Mutations in an antibody Fv designed against ScpB

The target is the SMC-Scp complex subunit ScpB from Actinomycetota, possibly a single domain of it.

Target sequence, whose residues are cited without a prefix: MKTESAVLTFLLSIHPVQVTVAEVARELVGEDASFLERDATDRAAKSLSGFGLIHLHRNLLSPTRAALRAKELFDL

Starting Fv, numbered sequentially along the heavy (H:) and light (L:) chains: VH: QVQLQESGGGLVQPRGSLKLSCAASGFTFSNYQMNWVRQAPGKGLEWVARISIEVRSYATYYADSVRDRFTISRDDSQSMLYLQMNNLKTEDTGIYYCVRSIFTIQLEYWGQGTTLTVSS VL: DIQLTQSPSSLAVSAGEKVTMNCKSSQNLLYEASGRNLLAWYRQKPGQSPKLLIYWASTRASGVPDRFTGSGSGTDFTLTISSVQAEDLAVYYCKQYYKGYTFGGGTKLEIK

Structure prediction before any mutation:
Amino acid sequence: MKTESAVLTFLLSIHPVQVTVAEVARELVGEDASFLERDATDRAAKSLSGFGLIHLHRNLLSPTRAALRAKELFDL
Amino acid sequence: QVQLQESGGGLVQPRGSLKLSCAASGFTFSNYQMNWVRQAPGKGLEWVARISIEVRSYATYYADSVRDRFTISRDDSQSMLYLQMNNLKTEDTGIYYCVRSIFTIQLEYWGQGTTLTVSS
Amino acid sequence: DIQLTQSPSSLAVSAGEKVTMNCKSSQNLLYEASGRNLLAWYRQKPGQSPKLLIYWASTRASGVPDRFTGSGSGTDFTLTISSVQAEDLAVYYCKQYYKGYTFGGGTKLEIK
Repeated sequence: MKTESAVLTFLLSIHPVQVTVAEVARELVGEDASFLERDATDRAAKSLSGFGLIHLHRNLLSPTRAALRAKELFDL
Repeated sequence: QVQLQESGGGLVQPRGSLKLSCAASGFTFSNYQMNWVRQAPGKGLEWVARISIEVRSYATYYADSVRDRFTISRDDSQSMLYLQMNNLKTEDTGIYYCVRSIFTIQLEYWGQGTTLTVSS
Repeated sequence: DIQLTQSPSSLAVSAGEKVTMNCKSSQNLLYEASGRNLLAWYRQKPGQSPKLLIYWASTRASGVPDRFTGSGSGTDFTLTISSVQAEDLAVYYCKQYYKGYTFGGGTKLEIK
């Protein structure tokens, strides 16, 4: 839950730049991220994709149009 | 709107202690890593400390110059960031900024700062 | 800690001129897992908080004008302002975020 929020927040803040799951994990956790922490980031990205909030395509992450619209409507 | 308000600065003698506070509003505080950055008079910026979020068990990181003397902490329920400073030295003098970052890439929002003066 | 050395410490130019300033790191900032150089540039105008200009050595932050270009890799990095404007009067800092954070000493840009 909190990891999903952080992933989405990051992707919205750098849009339209796209990043890999590994890059997001480094940004969330820092230079000492463990395999388990990187795996948690990957699971959060997959969950967000399943809810239609991000695209996960060829190892790259970006927000969906729905997420961008929600950001605009709710001043996120 | 994102707002960060530092407080608690003042005049302290060497080897003294002081605790800085930062009240945050306008965003979900618990989603963001928080930092202290300082700037001595007429000098450049120096990062001091960072505290991560709950998923990292609130991991803390310190510049070598303050390690073992300063403690960064946070209270997510009150949206507060703290810096406990012990064994203060004259080189700790400066303006201390509360700085929001979600990620390592960007120190994106800065408070107005609170001034610490360490002088005999 | 990783040291960053900026040069020059100050310079003065006329509006419209091109400016180049440098940042040298004591360690390689290329993060092999991502292929990114973990180096950023900030501008601090008088009396204001610093603002991010460039991250990953060469990516402009949102809203930053095209005249700001970051370049370099490894240990040597450059910020270029192609045509300086009056509002560019500021101190410019490089920052590494490879391990903790370190700022360079800054380059003060003055407009003649």

All structures and outcomes here are computed predictions, and none has been tested experimentally.

The first mutant carries R to S at position H:56, T to S at H:104, I to H at H:105 and S to N at L:34. Its predicted association with the target is on par with that of the starting design, which remains the current lead. H:S56 still touches V29 but gives up the arginine's salt bridges to D32 and E37, and H:S104 loses the threonine's hydrogen bonds to E27. New hydrogen bonds, including H:H105 to E27, L:N34 to E23 and H:Q33 to the E27 backbone, may offset these losses.

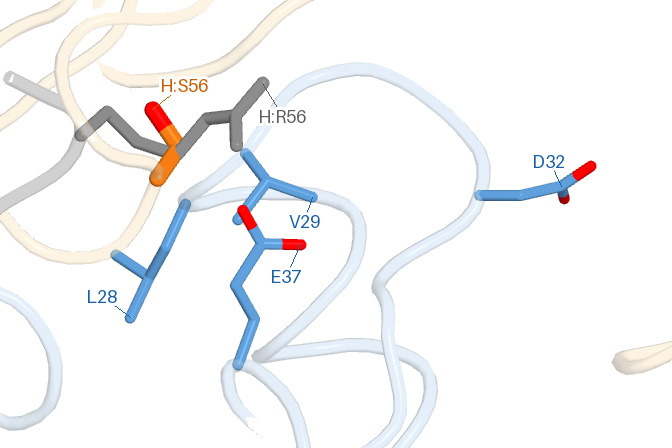
R to S at H:56 near L28, V29, D32 and E37, with the old side chain gray, the new one orange and target residues blue. The close-ups each come from a single predicted structure, whose polar contacts are dashed; the text follows the consensus of the predictions, so the two can differ.

If the binder takes on R to I at H:50, F to L at H:103 and L to W at L:38, its engagement with the target will likely be severely impaired. No reliable complex emerges, so only the old contacts offer clues. H:F103, in CDR-H3, lies against T9, F10, E27 and L28, while H:R50 and L:L38 only graze E31 and R26. Leucine may fit that patch poorly, or tryptophan may crowd R26.

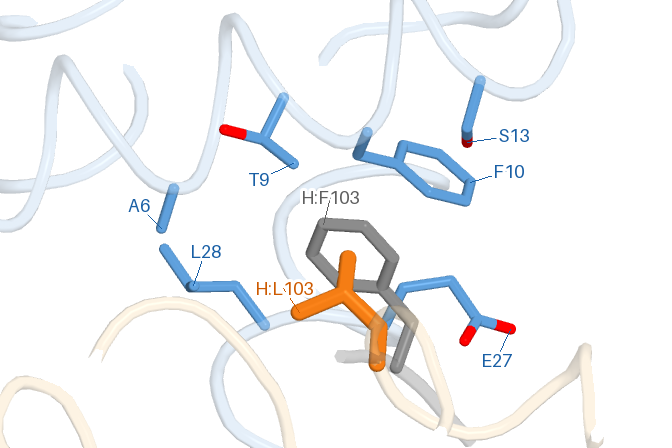
F to L at H:103, shown with A6, T9, F10, S13, E27 and L28.

The form with R to Q at L:36, Y to W at L:98 and G to P at L:100 is predicted to grip the target less tightly. Its placement is uncertain. In the current lead, L:R36 forms a salt bridge with E23, which neutral glutamine cannot reproduce. L:Y98 and L:G100 hydrogen-bond through their backbones to R26 and E31, and proline, being rigid and lacking an amide hydrogen, could disturb this stretch of CDR-L3.

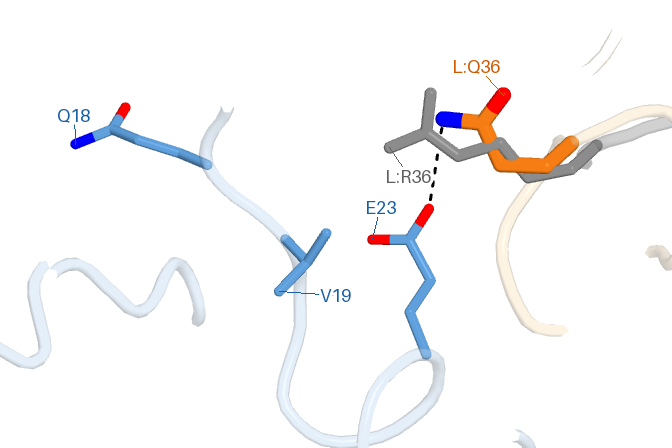
R to Q at L:36, shown with Q18, V19 and E23.

Per the model, combining T to N at H:104, R to G at L:36, Y to L at L:97 and Y to N at L:98 probably lowers affinity. The binding mode is again unresolved. The mutations alter residues that hydrogen-bond to E27 (H:T104) and R26 (L:Y97 and L:Y98), and remove the charge opposite E23. Loss of L:R36 is shared with the previous mutant, which makes it a plausible but unproven cause.

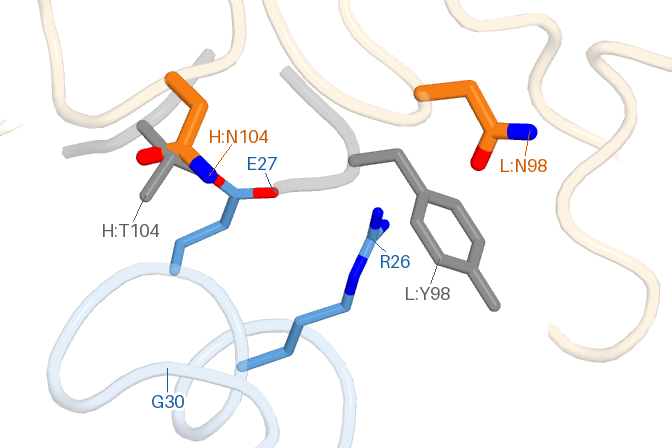
T to N at H:104 and Y to N at L:98, shown with R26, E27 and G30.

The next mutant, with R to N at H:56, A to S at L:33, L to F at L:38 and Y to N at L:98, is worth a look because it is predicted to improve binding. It becomes the current lead, and all four mutations carry forward. L:F38 rests against R26, which leucine hardly reached; an aromatic face suits arginine's long, flat-ended side chain. L:N98 hydrogen-bonds to R26, and L:S33 makes no lasting contact. H:N56 stays against V29 without the salt bridges to D32 and E37, which therefore seem dispensable. Elsewhere, H:N31 gains T9 and H:I102 gains F10, while H:I105 loses its backbone bond to E27. No single mutation can be credited.

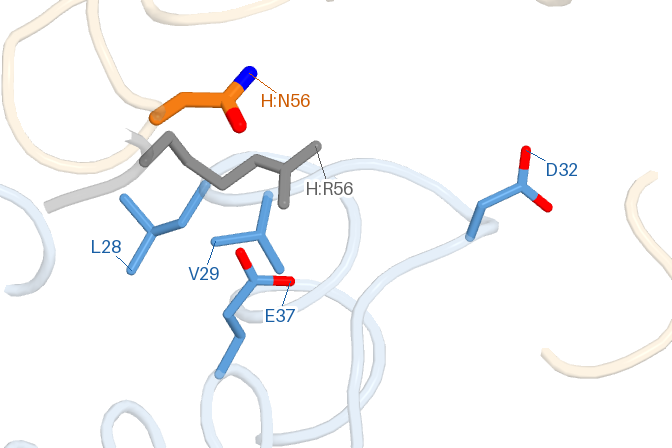
R to N at H:56, shown with L28, V29, D32 and E37.

For the binder carrying I to K at H:102, I to Y at H:105, S to Y at L:34 and F to D at L:38, predicted association is strongly disfavored relative to the current lead. The model cannot place it with confidence. Both isoleucines had touched F10, so a charge and a bulky ring probably spoil a close hydrophobic fit. Tyrosine may also be too large beside E23, and aspartate removes the ring next to R26.

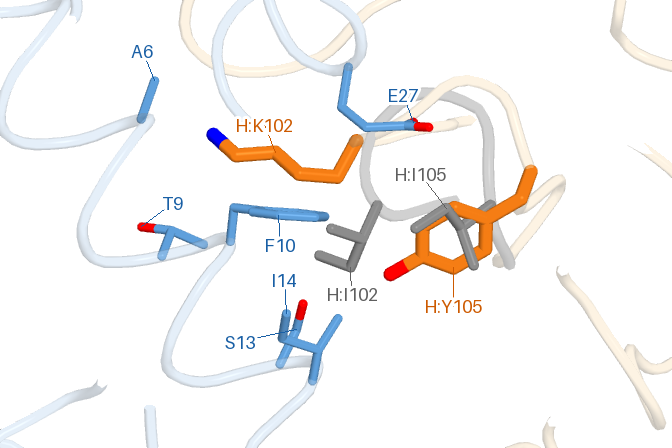
I to Y at H:105 and I to K at H:102, shown with A6, T9, F10, S13, I14 and E27.

If the binder takes on Y to R at H:32, I to D at H:102 and Y to W at L:31, its engagement will likely be greatly weakened. No dependable structure results. Charges replace the side chains that lay against T9 (H:Y32) and against F10 and S13 (H:I102), and burying them would be costly. Tryptophan may not fit where L:Y31 meets R26 and E31.

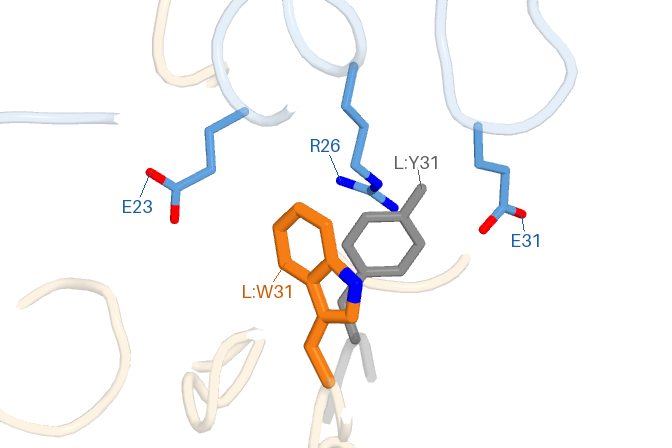
Y to W at L:31, with the mutant laid onto the earlier design's pose beside E23, R26 and E31.

The form with I to L at H:105, S to N at L:34 and F to L at L:38 is expected to hold the target less tightly. H:L105 gains a backbone hydrogen bond to E27 but no longer sits against F10 and E27 as isoleucine did. The restored L:L38 only brushes R26, and L:Y31 loses its contact with E31. Added hydrogen bonds, including L:N34 to E23, apparently do not make up for the looser packing.

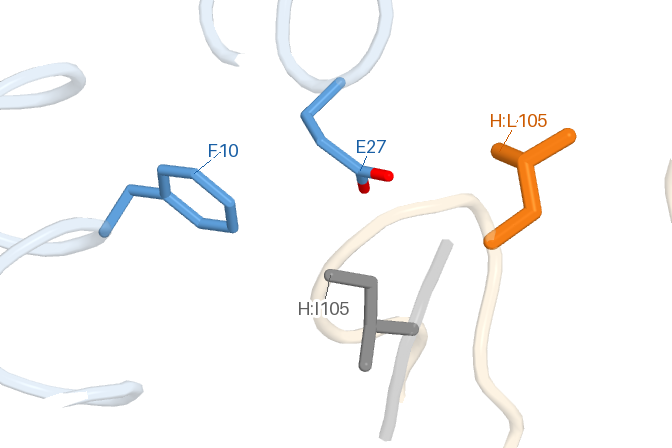
I to L at H:105, shown with F10 and E27.

Per the model, G to T at H:26, V to E at H:55, I to F at H:102 and Y to N at L:55 together probably lower affinity sharply. The complex is poorly defined. Phenylalanine keeps H:102 hydrophobic but may be the wrong size or shape beside F10 and S13. Glutamate also puts a charge near the nonpolar L28 and V29. H:G26 had no steady contact, and L:Y55 only skimmed I14 and V17.

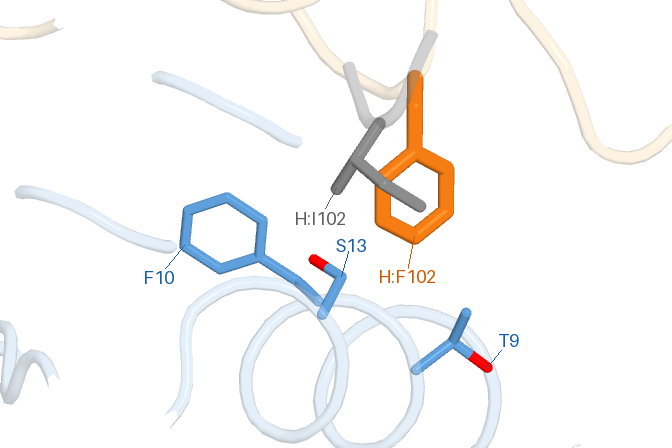
I to F at H:102, shown with T9, F10 and S13.

The combination of N to Y at H:56, Y to E at L:31 and Y to K at L:55 also merits a look, as it is predicted to impair binding severely. No trustworthy arrangement is found. Glutamate at L:31 could pair with R26, but it removes the ring that lay along that residue and brings a like charge toward E31. Tyrosine at H:56 may crowd V29, where arginine, serine and asparagine, none of them aromatic, were all accommodated.

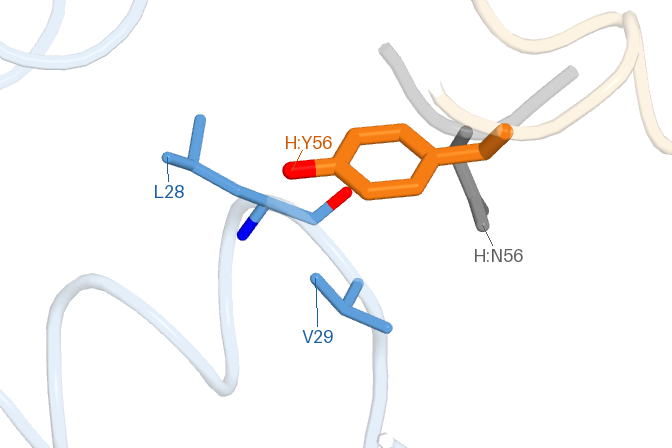
N to Y at H:56, shown with L28 and V29.

For the binder carrying I to M at H:53, F to Y at L:38 and Y to T at L:97, predicted association is on par with the current lead, which is retained. L:Y38 lies against R26 as phenylalanine did, suggesting that either ring serves. L:T97 replaces a tyrosine with no steady contact in the current lead and only just reaches R26. H:M53 meets L28, and further contacts appear with T3, E27 and V29. The contacts do not explain why these additions bring no gain.

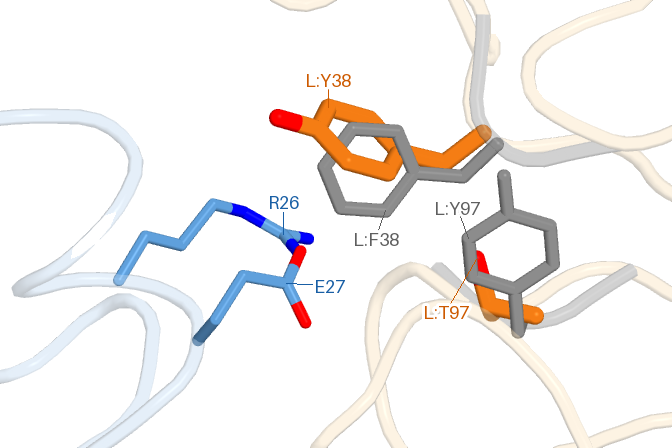
F to Y at L:38 and Y to T at L:97, shown with R26 and E27.

If the binder takes on E to Q at H:54, Q to L at H:106, S to R at L:34 and F to E at L:38, its engagement will likely be preserved. The current lead stays. L:E38 replaces packing against R26 with a salt bridge, although it sits close to the like-charged E27. H:Q54 trades a salt bridge to K2 for a hydrogen bond, L:R34 loses contact with E23, and H:L106 remains marginal near I14. Gains and losses may cancel, and a ring at L:38 appears not to be the only way to engage R26.

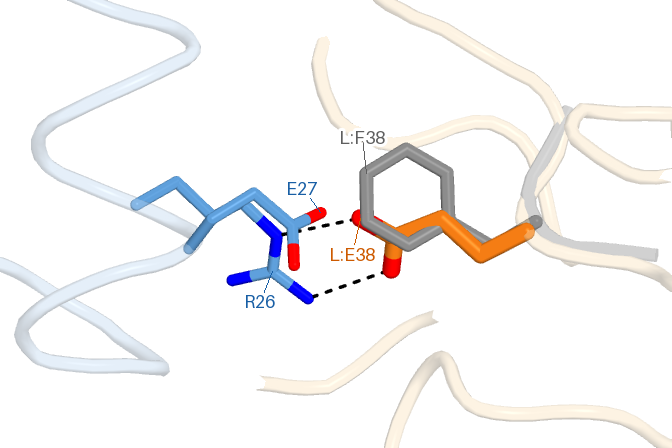
F to E at L:38, shown with R26 and E27.

The form with I to F at H:102, Y to W at L:31, S to N at L:34 and F to P at L:38 is predicted to grip the target far less tightly. Its binding mode cannot be established. The first two mutations each occurred in an earlier mutant that fared as badly, which hints at limited room beside F10 and R26. Proline may also distort CDR-L1. L:N34 is a less likely cause, since it has been accommodated against E23.

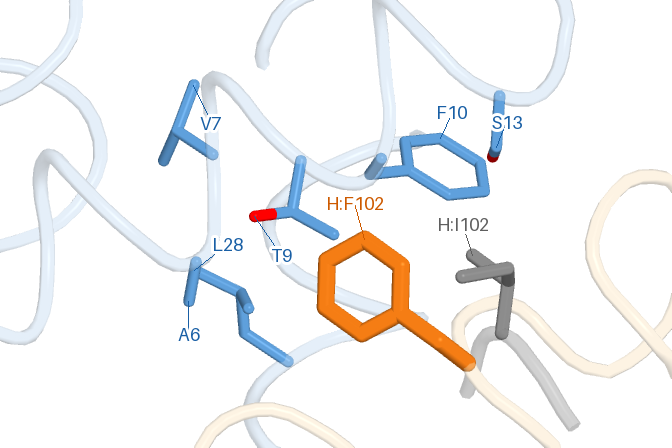
I to F at H:102, with the mutant laid onto the earlier design's pose beside A6, V7, T9, F10, S13 and L28.

Per the model, F to P at H:103, Q to G at H:106 and T to N at L:59 together probably boost affinity greatly. This mutant becomes the current lead, keeping all three. The binder shifts on the target, and H:P103 touches only E27, where phenylalanine also reached A6, F10 and L28. H:V55 now lies against A6 and L28, and H:Q33 hydrogen-bonds to the E27 backbone. H:N31 loses its hydrogen bonds to S5 and T9, and H:Y32 leaves T9. H:G106 and L:N59 make no steady contact, replacing residues that made little. Proline and glycine may reshape CDR-H3 so that the heavy chain seats better, although their effects are not isolated. The phenylalanine is thus not essential, and its loss need not explain the earlier result with leucine.

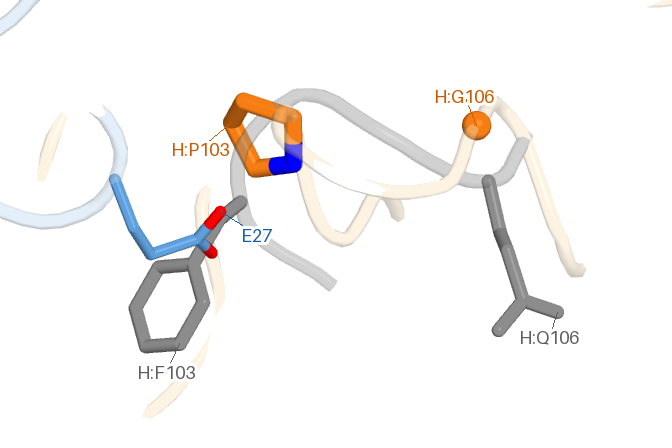
F to P at H:103 and Q to G at H:106 near E27, with the old binder laid onto the new pose.

The mutant with N to Y at H:56, T to Y at H:104, N to H at L:98 and G to T at L:100 is worth examining, because it is predicted to weaken binding greatly. The model settles on no clear complex. H:T104 had nestled against E23 and hydrogen-bonded to both E23 and E27, a spot probably too tight for tyrosine. Tyrosine may likewise crowd L28 and V29 at H:56, and the CDR-L3 mutations could upset backbone bonds to R26 and E31.

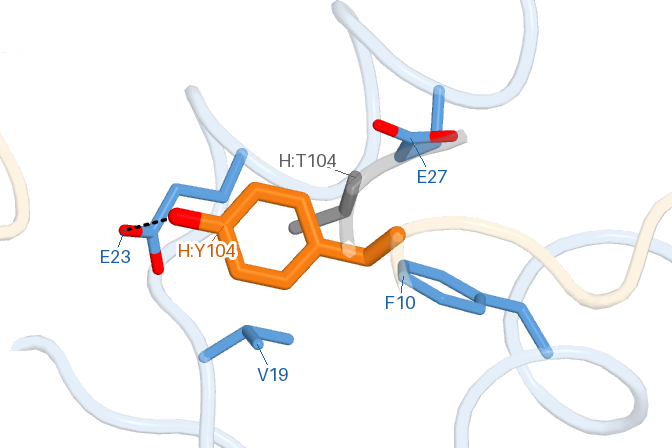
T to Y at H:104, shown with F10, V19, E23 and E27.

The best design overall adds H:P103, H:G106 and L:N59 to the earlier H:N56, L:S33, L:F38 and L:N98. It is predicted to bind far better than the starting design, with moderate confidence in the modelled interface.

Final sequence: VH: QVQLQESGGGLVQPRGSLKLSCAASGFTFSNYQMNWVRQAPGKGLEWVARISIEVNSYATYYADSVRDRFTISRDDSQSMLYLQMNNLKTEDTGIYYCVRSIPTIGLEYWGQGTTLTVSS VL: DIQLTQSPSSLAVSAGEKVTMNCKSSQNLLYESSGRNFLAWYRQKPGQSPKLLIYWASNRASGVPDRFTGSGSGTDFTLTISSVQAEDLAVYYCKQYNKGYTFGGGTKLEIK

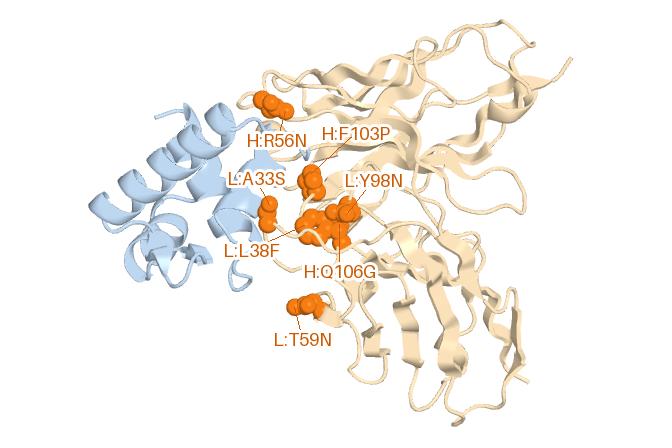
The final complex, with the target pale blue, the binder pale orange and side chains that differ from the start as orange spheres.

The predictions favor a binder centered on the helical residues E23, R26 and E27, though every lesson here comes from mutations made in groups. E23 is best met by a positive charge at L:36 and a small polar residue at L:34. E27 suits a small hydroxyl-bearing side chain at H:104, supported by H:Q33 and H:P103. R26 favors tyrosine at L:31, phenylalanine or tyrosine at L:38 (with glutamate tolerated), and hydrogen bonds from the CDR-L3 backbone, where L:G100 also reaches E31.

Around this polar center, the predictions favor compact hydrophobic residues, with isoleucine at H:102 against F10 and I14 and valine at H:55 against A6 and L28. L:W56 covers V17 and V19, and H:E54 pairs with K2, while salt bridges to D32 and E37 appear unnecessary. The changes to avoid, judging by the mutants predicted to bind worse, are charges or rings at H:102, tyrosine at H:56 or H:104, tryptophan or glutamate at L:31, and replacement of L:R36 or L:G100.